# Minibinder edits against ethylene-inducing xylanase 5

The target is ethylene-inducing xylanase 5 from Hypocreomycetidae.

Target sequence: MLKSLVVLLLTSRVIAFPTLDTDQTAALHKPQATPNSQGTHGGFFYYWWSDGQSPAAYTNLDGGSYCLRWESGGNLIGGKGWSPGTDNRTIQISGTFQGVENSYLAVYGWLETPKVEYYIVEYHGVFNPAYDAQILGTVICDGSVYDISRSTRVSSGGTKILPRYWSVRRNKRTGGTVQTGCHFDAWRSTGLSAADHGFQIVATEGYFSSGFAEMTVADTSAEE

Starting binder: EMTPEERFLVLYRSMVSFARYLLKFPEDYDESLGKFFIDEFEKMTPEEQERLLKMIKEALAKE

Modelled complex:
């Protein structure tokens, strides 16, 4: 009985609870997220997106730095990096990450042939975002084993199913060096297609959580 | 590192946040997150399960 009730409360689309009148939602002005945007700041590409359900403040700081503070309510993601990305970038990640709930620190980006959303997850909270993804293998990169997997989601607008590629670091951390080529090579070796980079950022993602991050990213490929 | 109590409260807050979202947007159910919450609930002792259900019901009743 208790198990069934929890399933109904958390998974059922038919359980009705009292809700705000839809005509009154425009009159209830809750703290809003920083407006969605992307562009160039401090010599870096930046990307900020929120579903509008979480109070959130995203701020570009000097150079490769950004700050994000958010409260629980929905999904949001922001960060700095490059557009386009590359296969072989050595990324340095540093700063303060205080998102221990359902939140992630990741190299996040897009591939275009085919269209794919990808994550190299350096840290996640209690929920692994690849929880039920199809496991494809493992790779050792930058001092840890990463689990390689694939999942799908429905695109914005609900018209396409988009694949997602995951590398999830087993030895979680909130900073360090990410050699992206290690992951792209490993993904291809499992049979995944990975070509034609869109943007590539070091992102903080919040997902029904609250938190704070002040992150700094840098490309140190040329220092090799 | 979280204590067991800290982990319980983190799960509770996330479950309530997800439940409140689903009241507004029931079609946006994330099956992966839902499965995770069910699996975590099933690992709890009966006492923890009873406590969690009471807390969730109270939190949702305030809305």
């Amino acid at each position: 009985m208790l198990k069934s009730l929890v399933v109904l409360l958390l998974t059922s689309r038919v359980i009705a609870f009292p809700t705000l009148d839809t005509d009154q939602t425009a009159a209830l002005h809750k703290p809003q997220a920083t407006p969605n945007s992307q562009g160039t700041h401090g010599g870096f590409f930046y990307y900020w997106w929120s579903d509008g359900q979480s109070p959130a403040a995203y701020t570009n700081l000097d150079g490769g730095s950004y700050c994000l503070r958010w409260e629980s309510g929905g999904n949001l993601i922001g960060g700095k990096g490059w557009s386009p990305g590359t296969d072989n970038r050595t990324i340095q990640i540093s700063g303060t990450f205080q998102g221990v709930e359902n939140s992630y620190l990741a190299v996040y980006g897009w591939l275009e042939t085919p269209k794919v959303e990808y994550y190299i997850v350096e840290y996640h909270g209690v929920f692994n975002p690849a929880y039920d993804a199809q496991i494809l293998g493992t790779v050792i990169c930058d001092g840890s084993v990463y689990d390689i997997s694939r999942s799908t989601r429905v695109s914005s607008g609900g018209t396409k199913i988009l694949p997602r590629y995951w590398s999830v670091r087993r030895n979680k951390r909130t900073g360090g060096t990410v050699q992206t080529g290690c992951h792209f090579d490993a993904w291809r070796s499992t049979g995944l297609s990975a070509a034609d980079h869109g943007f590539q950022i070091v992102a903080t993602e919040g997902y029904f959580s609250s938190g704070f991050a002040e992150m700094t990213v840098a490309d140190t490929s040329a220092e090799e | 590192e979280m204590t067991p109590e800290e982990r319980f409260l983190v799960l509770y807050r996330s479950m309530v946040s997800f439940a409140r979202y689903l009241l507004k947007f029931p079609e946006d159910y994330d099956e992966s997150l839902g499965k995770f919450f069910i699996d975590e609930f099933e690992k709890m002792t009966p006492e923890e399960q009873e406590r969690l259900l009471k807390m969730i019901k109270e939190a949702l009743a305030k809305e």

All structures and outcomes here are computed predictions, with no experimental measurement behind them.

## Step 1: Met2 to Phe

Changing Met2 to Phe, in the binder's opening loop, gives a large predicted loss against the baseline, the best design so far. Methionine rests on target Val126; the ring also reaches target Val100, but the binder shifts and its Ser14 loses a hydrogen bond to target Asn102. The rigid ring may fit less easily than flexible methionine.

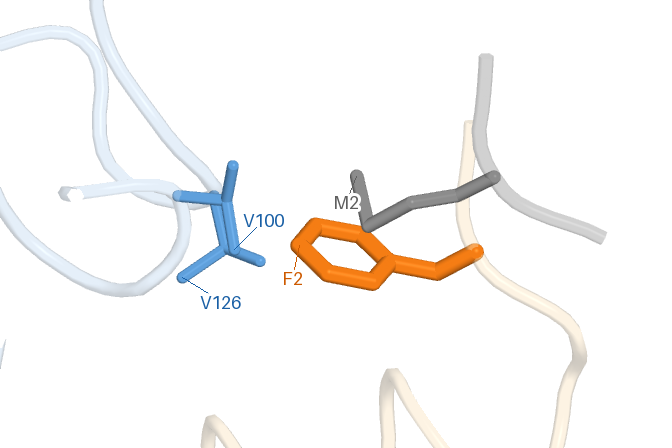
Met2 to Phe beside target Val100 and Val126, with the old side chain gray, the new one orange and target residues blue. The close-ups each come from a single predicted structure, whose polar contacts are dashed; the discussion ignores those that don't recur across predictions.

## Step 2: Leu22 to Phe, Glu27 to Asp, Leu53 to Met

Together these edits rank worse. In helix 1, Phe22 packs against target Val6, where leucine only grazed target Leu10. Loop residue 27 loses its backbone hydrogen bond to target Arg13, and residue 53, in helix 3, trades target Leu2 and Val6 for Leu9. The binder shifts, and no single edit can be blamed.

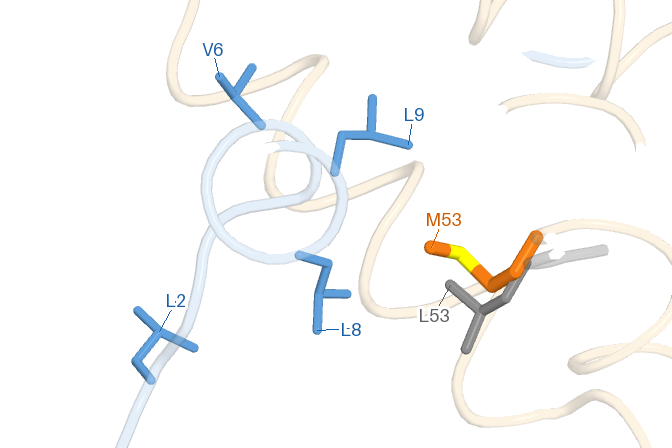
Leu53 to Met, with target Leu2, Val6, Leu8 and Leu9.

## Step 3: Tyr21 to Asn, Pro26 to Gln, Phe41 to Tyr

This combination is predicted to impair binding severely. The smaller Asn21 keeps target Phe208 but no longer covers target Gln53. Gln26 lacks proline's backbone hydrogen bond to target Arg13, and Tyr41, in helix 2, leaves target Lys3 and Val6. The loss may be spread across these sites.

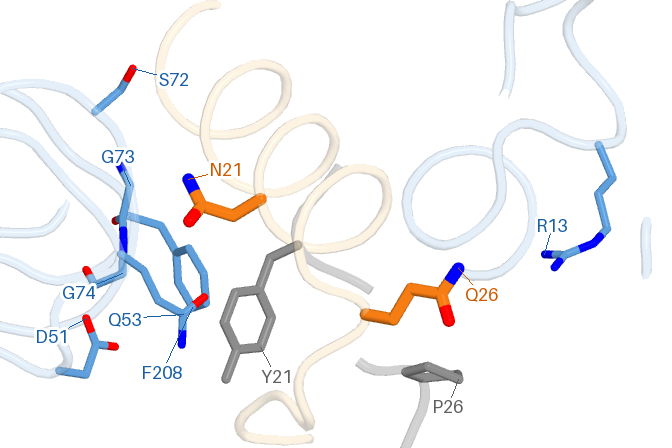
Tyr21 to Asn and Pro26 to Gln, near target Arg13, Gln53 and Phe208.

## Step 4: Lys24 to Tyr, Tyr29 to Asn

The pair is inferior by the score. Lys24 only brushed target Gln53, whereas Tyr24 lies against target Phe45, Gly198 and Phe199, hydrogen bonding to Ser83 and the Phe199 backbone. Binder residue 29 loses target Thr11. The new contacts belong to a different pose, so they do not simply add to the old interface.

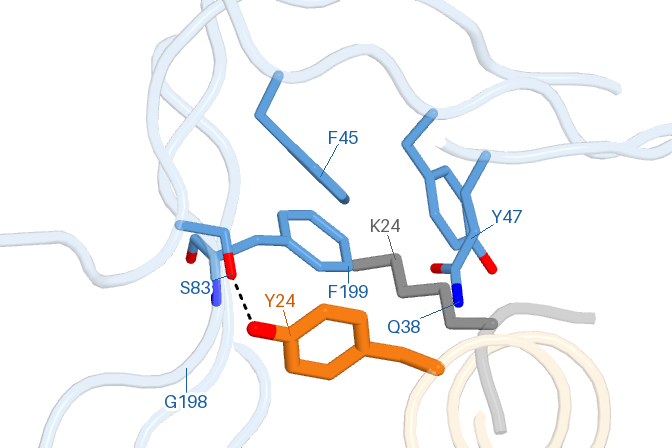
Lys24 to Tyr near target Phe45, Ser83 and Phe199, with the old binder laid onto the new pose.

## Step 5: Leu11 to Glu, Ser32 to Asp, Glu63 to Lys

These edits bring a large predicted loss, and the binder cannot be placed reliably. In the baseline, Leu11 packs against target Val126, Ser32 lightly touches target Phe127, Tyr131 and Asp132, and Glu63 has no lasting contact. A carboxylate against valine and another near aspartate are both plausible liabilities.

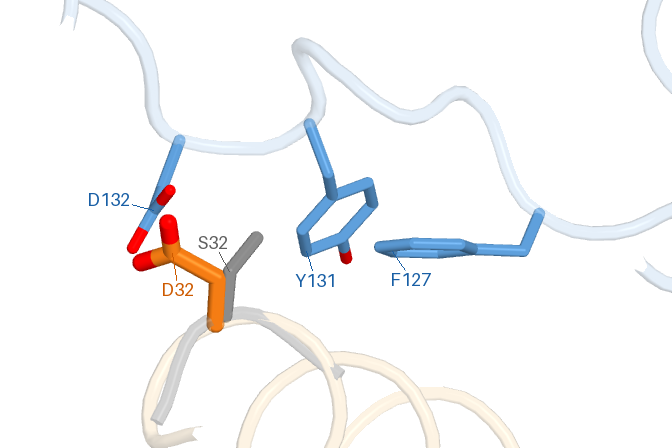
Ser32 to Asp, laid onto the earlier pose beside target Phe127, Tyr131 and Asp132.

## Step 6: Pro26 to Val, Phe37 to Tyr

With both edits the design ranks far worse. Tyr37 hydrogen bonds to target Asn102, which phenylalanine only skimmed, but Val26 loses the backbone bond to target Arg13. Binder Ser14, Ser17 and Tyr21 also lose their links to target Asn102, Gly73 and Gln53, respectively. The new bond apparently cannot offset a loosened helix 1.

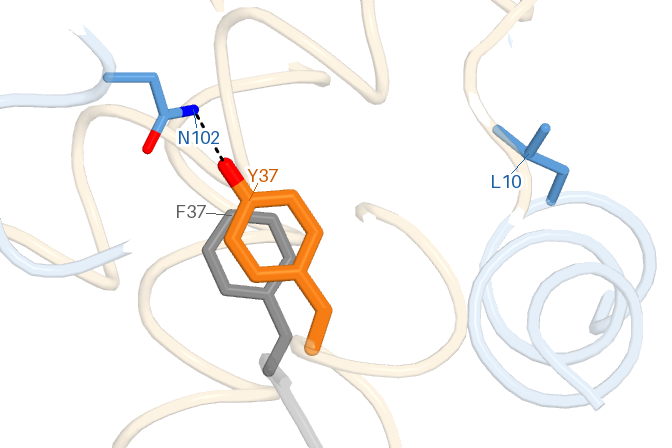
Phe37 to Tyr, with target Leu10 and Asn102.

## Step 7: Tyr21 to Leu

On its own, Tyr21 to Leu is predicted to diminish binding sharply. Leucine still meets target Gln53 and Phe208, but the binder shifts and its Ser17 loses a hydrogen bond to the backbone of target Gly73. Together with step 3, this suggests that tyrosine's broad ring helps seat helix 1.

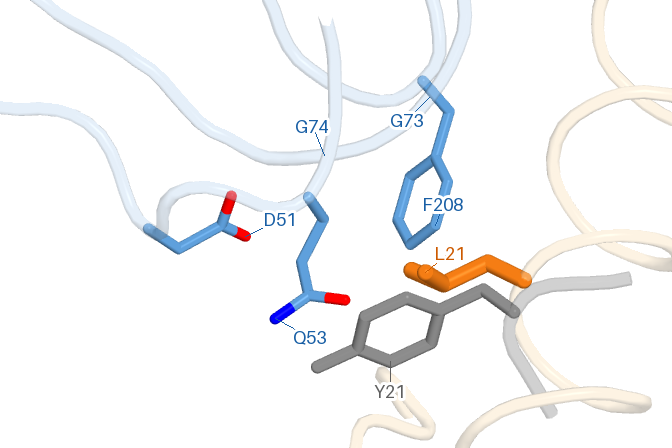
Tyr21 to Leu, near target Gln53, Gly73 and Phe208.

## Step 8: Met15 to Val, Leu53 to Trp

The result is far inferior by the score, with no dependable pose. Met15 had no persistent target contact, while Leu53 lay against target Leu2 and Val6. Branched valine may weaken helix 1, or bulky tryptophan may crowd its neighbors; this step cannot separate the two.

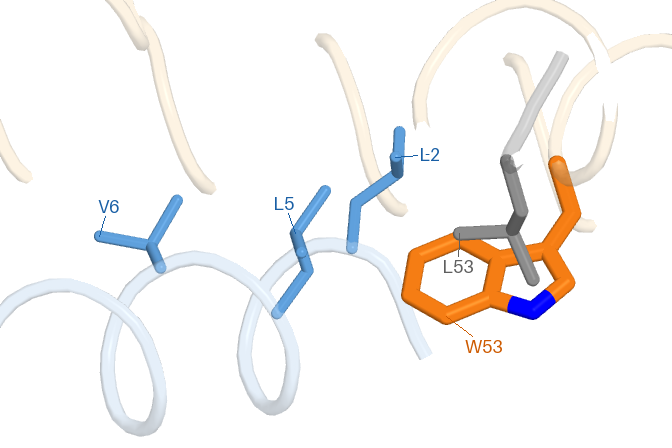
Leu53 to Trp, with target Leu2, Leu5 and Val6.

## Step 9: Tyr29 to Glu

Tyr29 to Glu ranks about the same, so the baseline stays. This loop residue swaps target Thr11 for Ser4, and binder Phe18, Leu22 and Ile38 pick up target Leu5, Val6 and Leu8 as the pose shifts. The ring seems dispensable here.

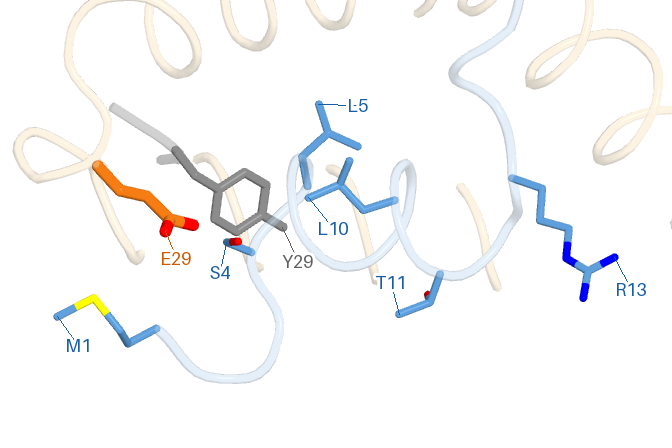
Tyr29 to Glu, near target Ser4 and Thr11.

## Step 10: Glu27 to Asp, Ser32 to Asn, Asp39 to Glu

Conservative as they are, these edits produce a large predicted loss and leave the pose uncertain. Previously, binder Glu27 bonded to target Arg13 through its backbone, Ser32 sat near target Asp132, and Asp39 hydrogen bonded to target Tyr131. Side-chain length may matter along helix 2, though no edit is isolated.

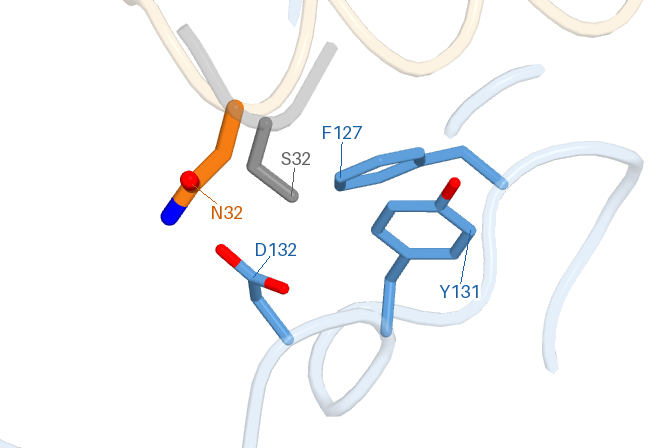
Ser32 to Asn, with target Phe127, Tyr131 and Asp132.

## Step 11: Glu27 to Gly

Glu27 to Gly is predicted to improve binding and becomes the baseline. The binder shifts, giving up the backbone bond to target Arg13 and the bond from its Ser14 to target Asn102, so neither appears essential. The contacts do not explain the gain; glycine may let the loop adopt a more favorable shape.

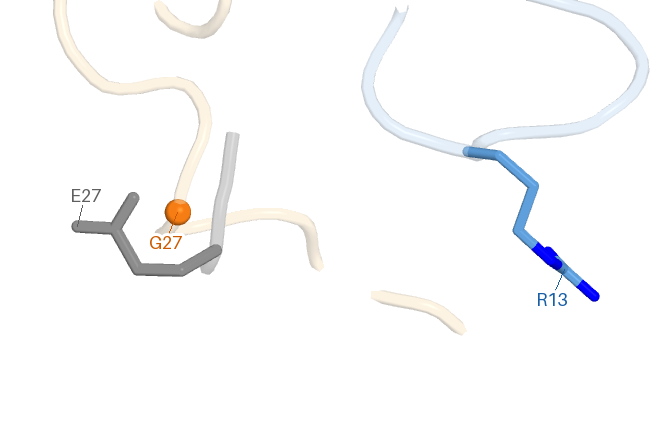
Glu27 to Gly, beside target Arg13.

## Step 12: Arg7 to Trp

Against the new baseline, Arg7 to Trp in helix 1 ranks far worse. Tryptophan packs against target Val126, which arginine hardly reached, while binder Met2 loses that same valine. Although Ser14 regains its bond to target Asn102, the large ring seems to displace a better-fitting contact.

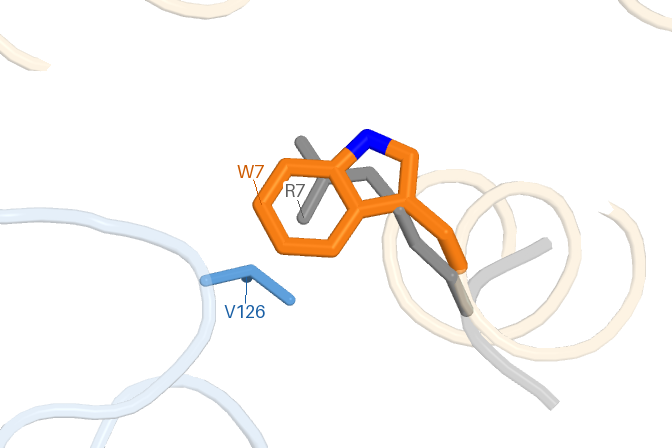
Arg7 to Trp, beside target Val126.

## Step 13: Arg7 to Glu, Ser14 to Asp, Leu33 to Ile

These edits are predicted to impair binding greatly, and no trustworthy pose emerges. In the baseline, Arg7 grazes target Val126, Ser14 hydrogen bonds to the backbone of target Phe208, and Leu33 nestles among target Phe127, Tyr207 and Phe208. Added negative charge near target Glu101, or altered branching against those rings, could be responsible.

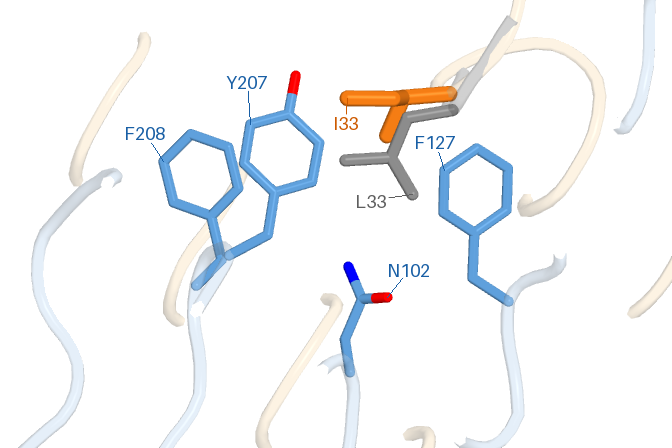
Leu33 to Ile, laid onto the earlier pose near target Phe127, Tyr207 and Phe208.

## Step 14: Ser14 to Ile, Leu53 to Gln

The pair yields a predicted gain and is carried forward. Ile14 exchanges serine's bond to the target Phe208 backbone for packing against target Asn102, and binder Ser17 gains a hydrogen bond to target Ser72. Residue 53 has no stable target contact before or after. Better filling at position 14 is a plausible cause, but it is not tested alone.

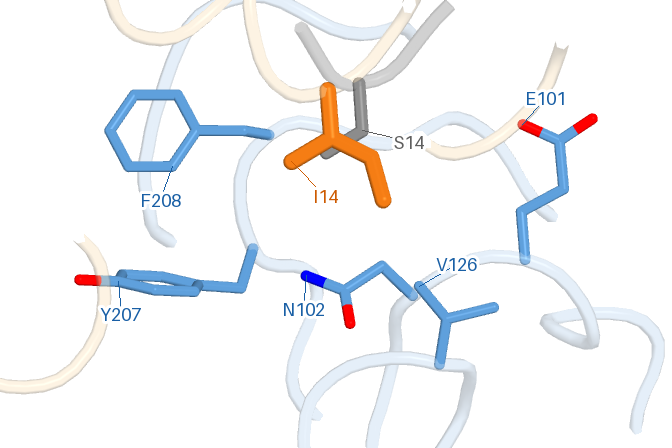
Ser14 to Ile, near target Glu101, Asn102 and Phe208.

## Step 15: Phe18 to Tyr, Glu31 to Lys, Gly34 to Thr

Superior by the score, this variant becomes the baseline. Tyr18 packs against target Phe208 as phenylalanine did, and residues 31 and 34 in helix 2 make no consistent target contact in either form. The binder shifts, but the contacts leave the gain unexplained.

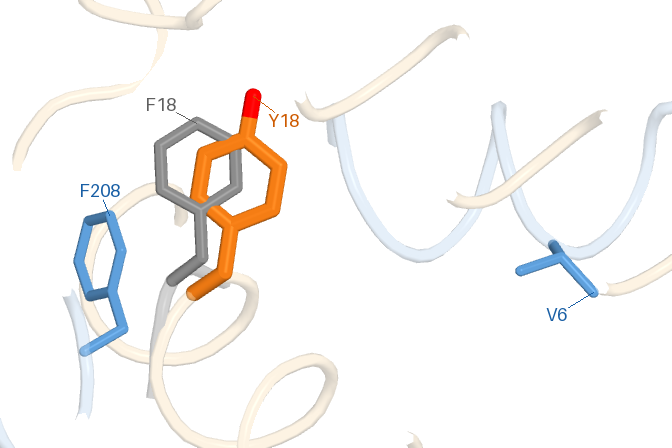
Phe18 to Tyr, with target Val6 and Phe208.

## Step 16: Leu23 to Ser, Lys35 to Pro

Together, these edits are predicted to diminish binding. Residue 23 stays marginal, brushing target Ser12 and Arg13 instead of Leu20. Lys35 lay along target Tyr131 and Asp132, whereas proline scarcely reaches Tyr131. Proline also removes a positive charge near the aspartate and may distort helix 2.

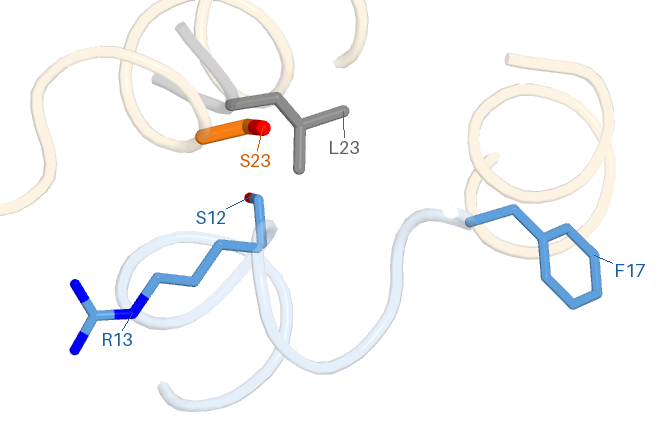
Leu23 to Ser, with target Ser12, Arg13 and Phe17.

## Step 17: Met2 to Arg, Leu33 to Trp

This pair ranks far worse. Arg2 only skims target Glu101, Tyr123 and Val126, losing methionine's packing on the valine. Trp33 keeps leucine's aromatic partners, but the binder shifts and its Ser32 loses a hydrogen bond to the backbone of target Asp132. Charge at position 2 and crowding at position 33 may both contribute.

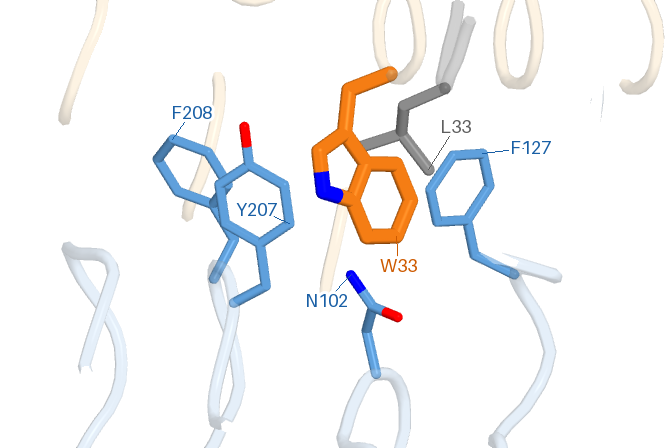
Leu33 to Trp, near target Phe127, Tyr207 and Phe208.

## Final design

The best design comes from step 15 and carries Ser14 to Ile, Phe18 to Tyr, Glu27 to Gly, Glu31 to Lys, Gly34 to Thr and Leu53 to Gln. It ranks far better than the start, with a confidently predicted interface.

Final binder: EMTPEERFLVLYRIMVSYARYLLKFPGDYDKSLTKFFIDEFEKMTPEEQERLQKMIKEALAKE

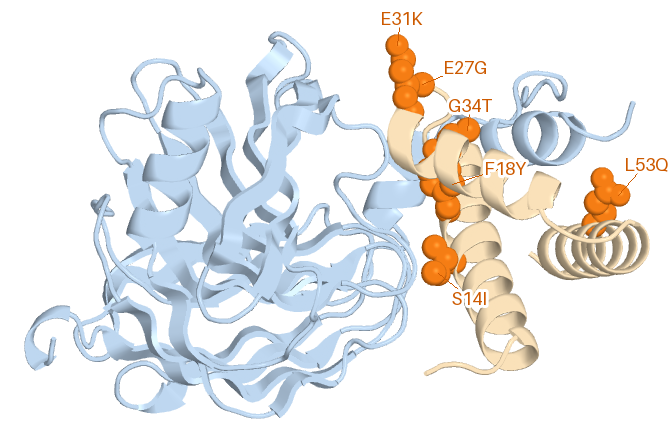
The final complex, with the target pale blue, the binder pale orange and side chains that differ from the start as orange spheres.

## What the predictions favor

The predictions favor nonpolar cover over a site made mostly of target loops. Binder Met2, Val10, Leu11 and Phe36 surround target Val126, while Leu33 fits among target Phe127, Tyr207 and Phe208. Aromatic rings at binder positions 18 and 21 meet target Phe208, and Ile14 rests on target Asn102.

Polar side chains complete the modelled fit. Binder Arg13 forms a salt bridge with target Glu101, and Lys35 lies along target Tyr131 and Asp132. Hydrogen bonds join binder Ser17 to target Ser72 and Gly73, Asp30 to target Tyr207, Ser32 to target Asp132, and Asp39 to target Tyr131. Glycine is favored at loop position 27.

The clearest edits to avoid, each unfavorable alone, are Met2 to Phe, Arg7 to Trp and Tyr21 to Leu. Evidence from combined edits also argues against acids at positions 11 and 14, proline in helix 2, and replacing Pro26, Ser32 or Leu33.